Biochemist: The target is a putative enzyme related to lactoylglutathione lyase, from Actinomycetes.

Target sequence: MSEWQNGIGWFEIGTDDVGSTEAFYGSVFGWQFSAQGPYREVTTPARKSIRGGVFPTEGHAPNYATFYIVVADVPGTCAAAVAAGGKVLAPPTDGPDGLVFAHLSDPTGNHIAVYSPQTGKDV

Starting nanobody: QVQLVESGGGLVQSGDSLRLSCTASGRGFDKLILGWYRQAPGKRRELVADIGPLDVTEYADSVKGRFTISRDNTKDTVYLQMNSLKPEDTAVYYCNAVDNKYAKDYWGKGTQVTVSS

Modelled complex:
């Protein structure tokens, strides 16, 4: 079991205004953002921070700030979350490089997320 | 997948300088948190210095003012400049990289630094 498992590996800000969001976090906290694509990857100046992303909601969802918990089995975690009183907000979805992610709500309505990173197949 | 290869270790005398290099293979070097750790015989591995993707650094108290970590993203290389070396700096030095996107930590095989009096 990876030392990352069940920890927080990624954060995400969903926003209907990517430009204003990036300006805010850039000016207040010194965050930097990738220049490519609609999804923007965030790098913070802290040595011990995780990285994250900015997702353009385009008005299709409320703005959010959330985190991704690293799990081995995203579909299985979704089932366990539902059994524990949570909800699946976005079903398991394939990302780049074999990454799988999903969005959940805990029983009190907090938006969270989970992902499985690429397995050790790269070696 | 990231592989790390250290170089630049050796035997030097107290007061000398030495520069360690660690070259990474793989993608995304500029997004990694990079560090140097060391392990002396009979001791636990300890952080010497690390450097984040935006070049913010941290140093162990025992090396502050003497050691400098730096990175060159065009060469996928992280450096440790070690000045005013002391016998207490004798250790195997390891390069480390952290990639939180893929939840991975990578380690080099280490390079020996020995400081004689």
């Amino acid at each position: 079991m990876s030392e990352w498992q069940n920890g927080i590996g990624w954060f995400e800000i969903g926003t209907d205004d990517v430009g204003s969001t990036e300006a805010f976090y850039g000016s207040v906290f010194g965050w930097q953002f990738s220049a490519q694509g609609p999804y923007r990857e965030v790098t913070t100046p802290a040595r011990k921070s995780i990285r994250g992303g900015v997702f353009p909601t385009e008005g299709h969802a409320p703005n959010y700030a959330t985190f991704y918990i690293v799990v081995a089995d995203v579909p299985g975690t979704c089932a366990a979350a539902v059994a524990a009183g949570g909800k699946v907000l976005a079903p398991p979805t394939d990302g780049p490089d074999g990454l799988v992610f999903a969005h959940l709500s805990d029983p009190t309505g907090n938006h969270i997320a989970v992902y499985s990173p690429q397995t050790g197949k790269d070696v | 997948q990231v592989q790390l290869v250290e170089s630049g270790g050796g035997l030097v005398q107290s007061g000398d300088s030495l520069r360690l290099s660690c070259t990474a293979s793989g993608r995304g070097f500029d997004k990694l948190i990079l560090g140097w750790y060391r392990q002396a015989p009979g001791k636990r591995r300890e952080l010497v210095a690390d450097i984040g993707p935006l070049d913010v650094t941290e140093y162990a108290d025992s090396v502050k003012g003497r050691f400098t970590i730096s990175r060159d993203n065009t060469k996928d290389t992280v450096y440790l400049q070690m000045n005013s070396l002391k016998p207490e700096d004798t250790a195997v030095y390891y390069c480390n990289a952290v990639d939180n996107k893929y939840a991975k930590d990578y380690w080099g095989k280490g390079t020996q630094v020995t400081v004689s009096s």

Structural biologist: All structures and binding outcomes here are computed, and none has been checked by experiment.

Biochemist: Numbering sequentially along each chain, what happens with glutamine in place of the binder's Asp50, in CDR2?

Structural biologist: Asp50 lies against the target's Arg47 and forms a salt bridge with it. The replacement is predicted to diminish binding. No reliable pose emerges, but glutamine is longer and may fit poorly beside the arginine.

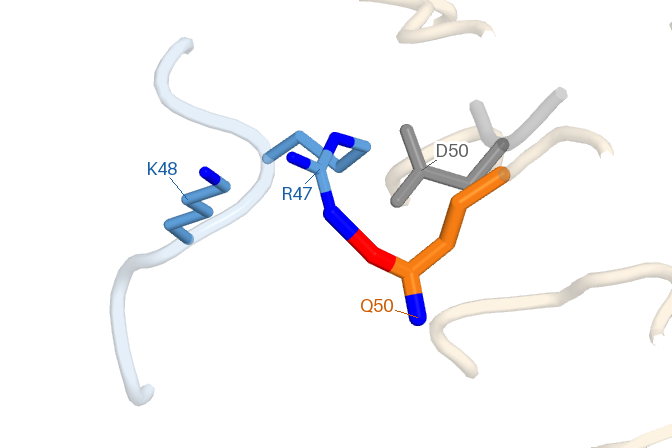
Glutamine in place of Asp50 near target Arg47 and Lys48, with the old side chain gray, the new one orange and target residues blue. Dashes in these pictures mark polar contacts in a single prediction; the text follows the consensus of the predictions, so the two can differ.

Biochemist: What about arginine in place of Gly52 in CDR2, together with serine in place of Lys104 in CDR3?

Structural biologist: Gly52 grazes the target's Arg47, and Lys104 its Trp4. This variant scores below the starting design, and its placement is uncertain. A large cation near Arg47 could be unwelcome, though the pair alone cannot establish that.

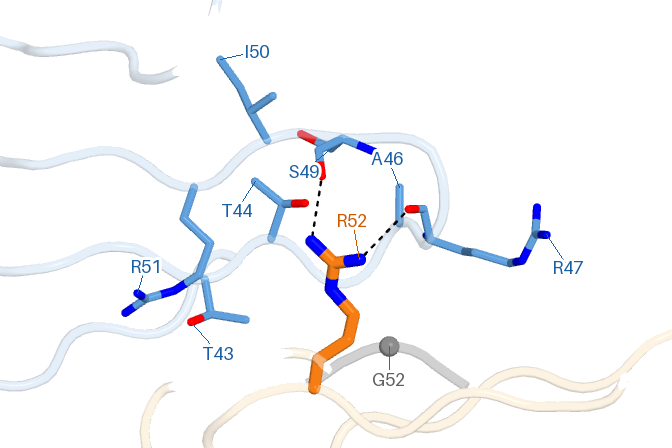
Arginine in place of Gly52, with target Thr43, Arg47, Ser49 and Arg51.

Biochemist: And valine in place of Lys104 on its own?

Structural biologist: The lysine makes only glancing contact with target Trp4. Predicted binding is essentially unchanged. Valine brushes Trp4 just as lightly, suggesting that lysine's length and charge contribute little here.

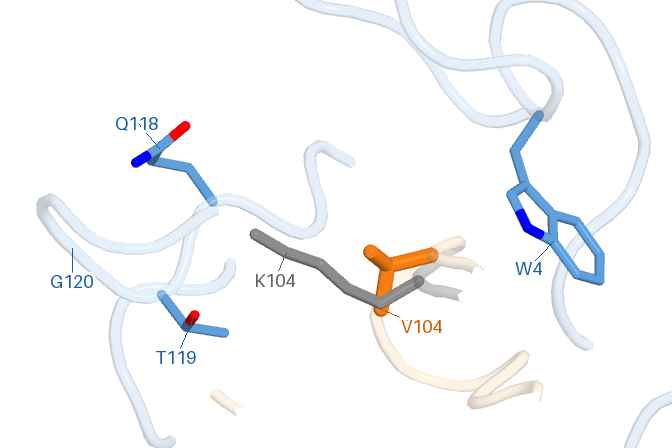
Valine in place of Lys104, near target Trp4 and Gln118.

Biochemist: How does alanine in place of Val56 fare?

Structural biologist: This CDR2 valine rests on the target's Pro45. The predicted effect is positive, making this the best design so far. Alanine only skims Pro45 and Arg47, so added contact doesn't explain the gain. Perhaps a smaller side chain lets the two loops settle together more easily.

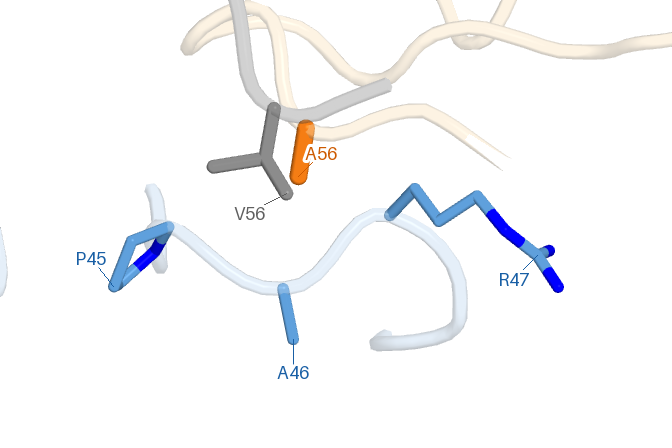
Alanine in place of Val56, beside target Pro45, Ala46 and Arg47.

Biochemist: With Ala56 carried forward, what does histidine in place of Asp50 do?

Structural biologist: The aspartate still pairs with target Arg47. Histidine is predicted to impair binding, and the complex cannot be modelled with confidence. Its ring may take up more room than this spot offers.

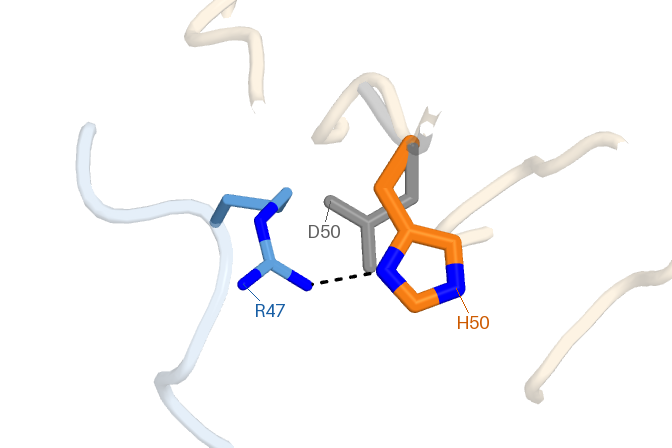
Histidine in place of Asp50, next to target Arg47.

Biochemist: Suppose we have leucine in place of Ile51 and tyrosine in place of Gly52.

Structural biologist: Both original CDR2 residues sit at the fringe of target Arg47. The variant scores far below the best design so far, with no dependable pose. A ring where glycine had no side chain could crowd the target loop, but leucine may share the blame.

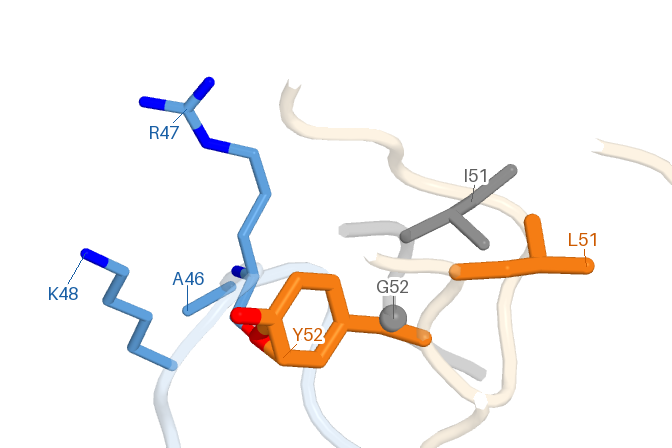
Leucine in place of Ile51 and tyrosine in place of Gly52, near target Ala46, Arg47 and Lys48.

Biochemist: In CDR3, what about threonine in place of Lys101 with tyrosine in place of Ala103?

Structural biologist: Lys101 lies against the target's Trp10 and Glu41, forming salt bridges with Glu41 and Asp97. Ala103 nestles among its Trp4, Val70 and Pro117. Together the replacements are predicted to diminish binding, and the binder's position becomes unclear. Losing the charge pairing or overfilling the alanine's niche could each account for that.

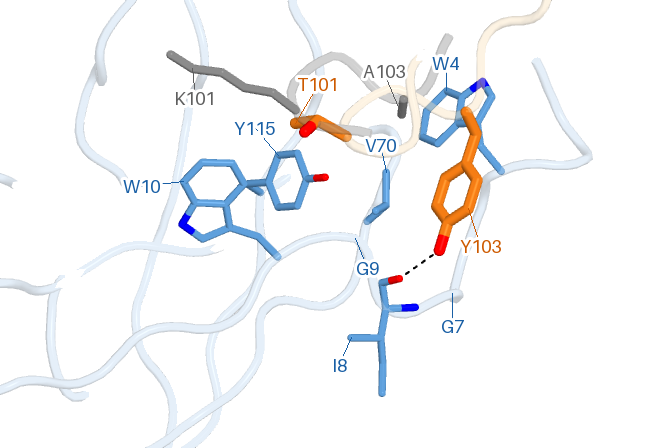
Threonine in place of Lys101 and tyrosine in place of Ala103, with target Trp4, Trp10, Val70 and Tyr115.

Biochemist: How about serine in place of Asp50?

Structural biologist: That removes the carboxylate facing target Arg47. The variant scores level with the best design so far, so Asp50 stays. Serine keeps close to Arg47 and hydrogen-bonds to it. A small polar group can apparently stand in for the negative charge.

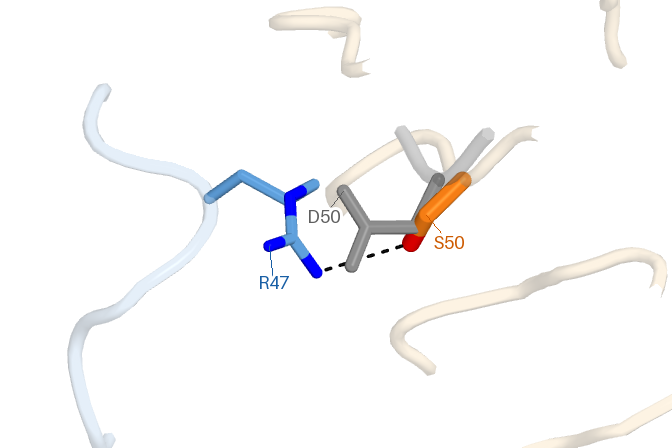
Serine in place of Asp50, facing target Arg47.

Biochemist: And tryptophan in place of Asp50?

Structural biologist: Starting from the same salt bridge to target Arg47, the predicted effect is strongly negative. There is no trustworthy pose to inspect, but the series points to size: aspartate and serine are accepted, glutamine and histidine fare worse, and the bulkiest residue costs most.

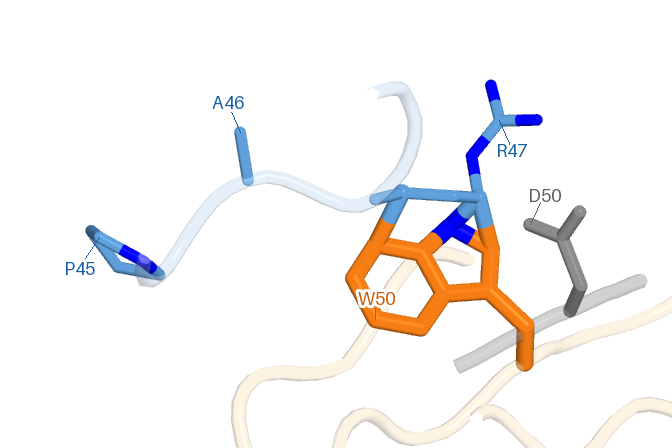
Tryptophan in place of Asp50, with target Pro45, Ala46 and Arg47.

Biochemist: What does serine in place of Lys104 do by itself?

Structural biologist: Lys104 is still only at the edge of target Trp4. The predicted effect is neutral, and the lysine is retained. Serine grazes Trp4 too, while the binder's Asp99 gains a salt bridge to target Arg51 without evident benefit. This suggests that Arg52 caused the earlier pair's decline, although that variant still had Val56.

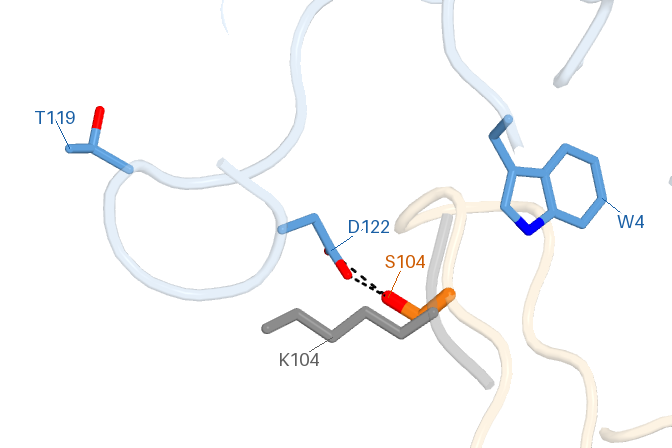
Serine in place of Lys104, near target Trp4, Thr119 and Asp122.

Biochemist: What about valine in place of Ala103?

Structural biologist: The alanine's methyl group tucks against target Trp4, Val70 and Pro117. Valine is predicted to impair binding, leaving the pose unresolved. Although these neighbors are hydrophobic, the space seems too tight for a branched side chain, which would also fit the result with tyrosine here.

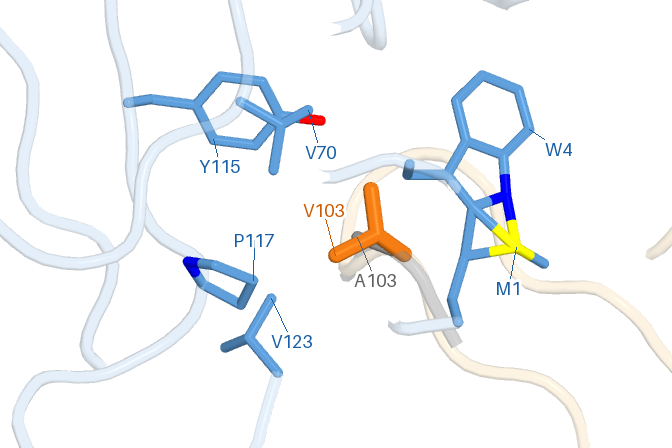
Valine in place of Ala103, among target Trp4, Val70, Tyr115 and Pro117.

Biochemist: Next door, how does glycine in place of Tyr102 compare?

Structural biologist: The tyrosine leans on the target's Asp97 and Leu99. Predicted binding hardly moves, and the replacement is not kept. Glycine just reaches target Pro117, and the binder's Leu54 loses contact with target Thr44. The ring's contacts appear dispensable, or something not evident offsets their loss.

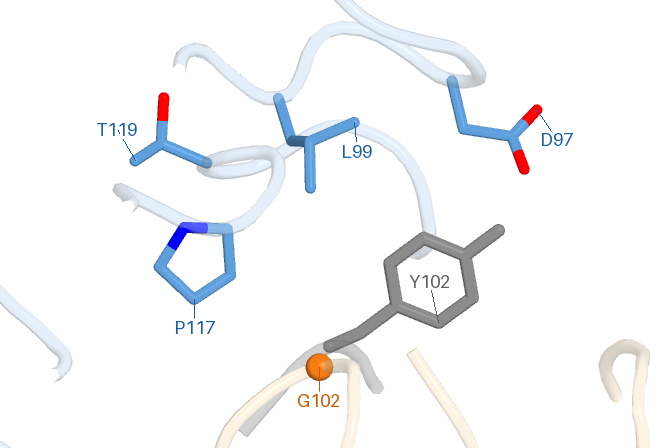
Glycine in place of Tyr102, with target Asp97, Leu99 and Pro117.

Biochemist: Consider valine in place of Ala56, along with tryptophan in place of Asp105.

Structural biologist: Ala56 lightly touches target Pro45 and Arg47. Asp105, in CDR3, hydrogen-bonds to target Trp4 but lies near the similarly charged Glu3. The combination is predicted to diminish binding sharply, and yields no convincing pose. Restoring valine undoes an earlier gain, and tryptophan may add crowding while sacrificing the hydrogen bond. Its share is not isolated.

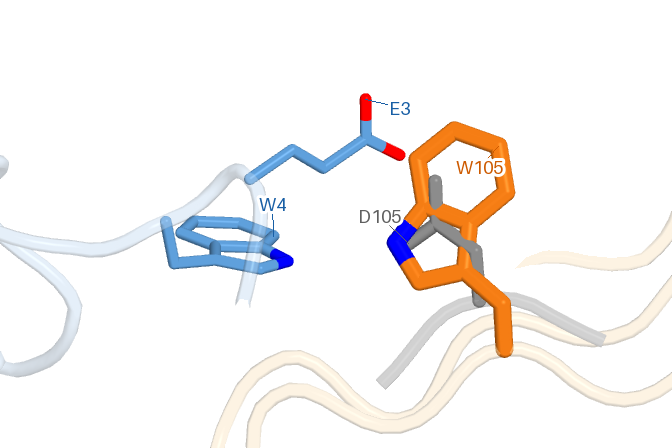
Tryptophan in place of Asp105, beside target Glu3 and Trp4.

Biochemist: In CDR1, what happens with tyrosine in place of Ile33?

Structural biologist: Ile33 now makes only marginal contact with target Arg47 and Ser49. Tyrosine is predicted to boost binding and joins Ala56 in the best design so far. It settles against Arg47, Ser49 and Arg51 of the target. The longer side chain probably fills a gap, and aromatic rings are good partners for arginine.

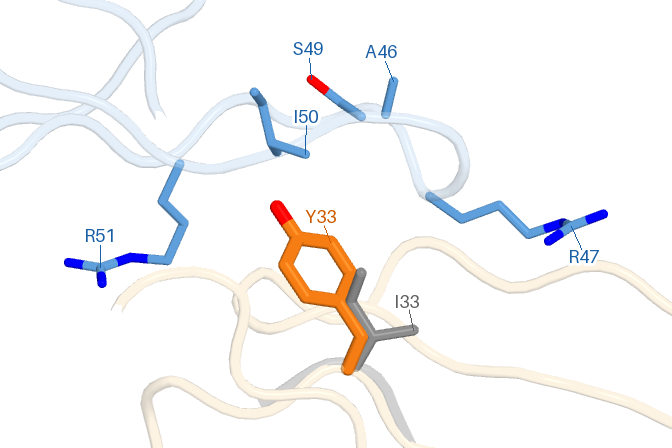
Tyrosine in place of Ile33, with target Arg47, Ser49 and Arg51.

Biochemist: And glutamine in place of Pro53?

Structural biologist: This CDR2 proline sits against target Thr43. The variant scores below the best design so far. Glutamine keeps that contact and reaches target Arg51, which the binder's Tyr33 leaves. Tyr33 instead hydrogen-bonds to target Arg47 and meets Lys48, while the binder's Ala56 closes on Arg47. These additions don't pay off, perhaps because the tyrosine is displaced or the loop loses proline's rigidity.

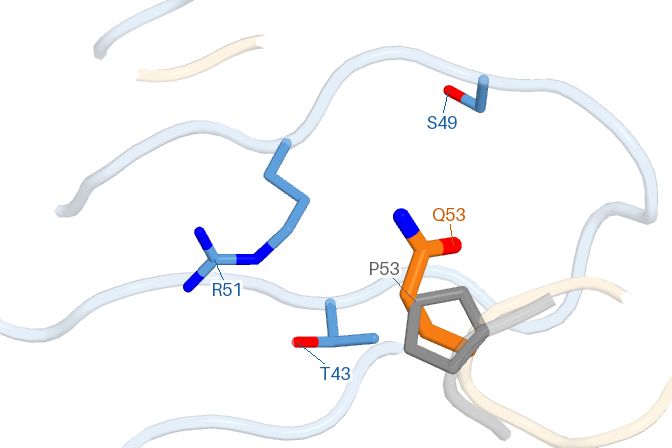
Glutamine in place of Pro53, near target Thr43, Ser49 and Arg51.

Biochemist: What about asparagine in place of Thr57?

Structural biologist: Thr57, also in CDR2, has no consistent contact with the target. The predicted effect is positive, so Asn57 enters the best design so far. It only brushes target Arg47, but the binder's Ala56 now rests on that arginine and its Lys101 on target Glu41. Meanwhile the binder's Glu58 loses its salt bridge to Arg47. The benefit may be indirect, through loop shape; the contacts don't settle it.

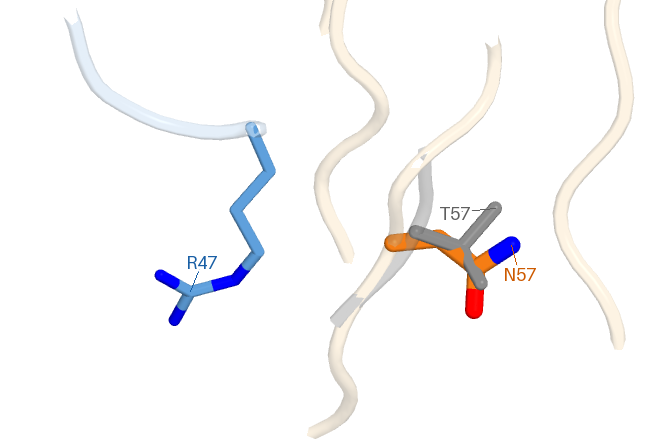
Asparagine in place of Thr57, near target Arg47.

Biochemist: How about alanine in place of Gly52 with glycine in place of Asp55?

Structural biologist: Gly52 skims target Ala46 and Arg47, while Asp55, further along CDR2, has no lasting target contact. The pair is predicted to improve binding, and both are kept. Ala52 presses against Arg47, and Gly55 stays clear of the target. The binder's Tyr33 trades its contact with Arg47 for a hydrogen bond to the backbone of target Ser49. A methyl may fit where arginine or tyrosine seemed too large, and glycine may ease the turn, but neither can be credited separately.

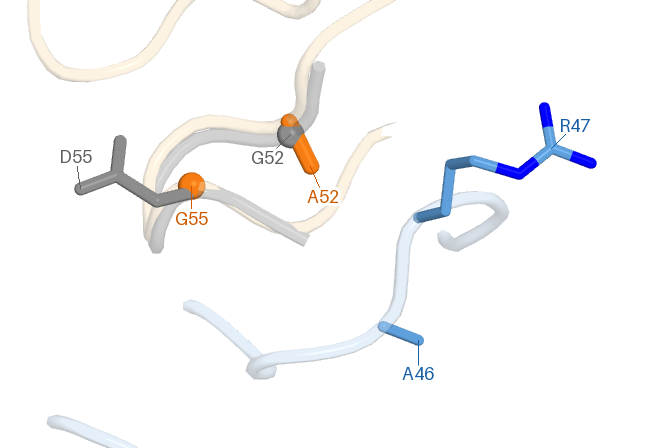
Alanine in place of Gly52 and glycine in place of Asp55, with target Ala46 and Arg47.

Biochemist: Which design comes out best overall?

Structural biologist: That one, carrying Tyr33, Ala52, Gly55, Ala56 and Asn57. It scores far above the starting design, though its predicted interface is only moderately confident.

Final nanobody: QVQLVESGGGLVQSGDSLRLSCTASGRGFDKLYLGWYRQAPGKRRELVADIAPLGANEYADSVKGRFTISRDNTKDTVYLQMNSLKPEDTAVYYCNAVDNKYAKDYWGKGTQVTVSS

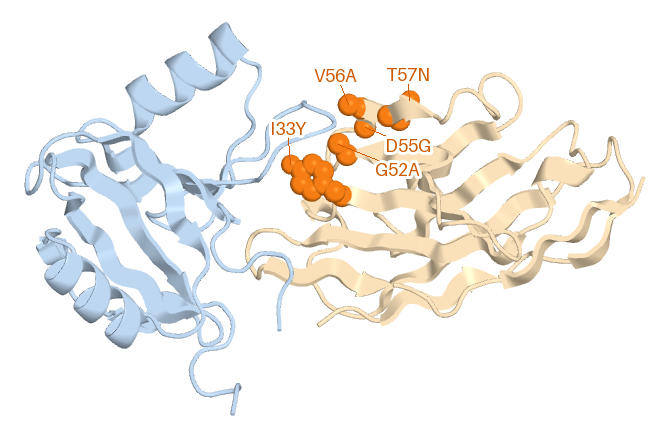
The whole final complex, with the target pale blue, the binder pale orange and the side chains that differ from the start as orange spheres.

Biochemist: So what does this target want from a binder?

Structural biologist: The predictions favor compact side chains around the target's Arg47: aspartate or serine at binder position 50, alanine at 56, and alanine at 52, tested only alongside Gly55. Asparagine is preferred to threonine at 57. Binder Pro53 and Leu54 cover target Thr43, with the leucine extending to Gln32 and Pro45. Added bulk pays off at binder position 33, where tyrosine reaches target Ser49.

CDR3 holds the other patch. Its Asn100, never varied, lies against target Trp4, Ile50 and Arg51 and hydrogen-bonds to the backbone of Gly9 and Arg51. The binder's Lys101 offers a long, positive side chain to target Trp10 and Glu41, though its importance is not isolated. Its Ala103 suits the narrow space by target Trp4 and Val70, while positions 102 and 104 tolerate the smaller residues tried.

The predictions argue against enlarging binder residues 50 or 103 and against glutamine at 53. Less certainly, since the evidence comes from paired replacements, they disfavor bulky side chains at 52 and 105.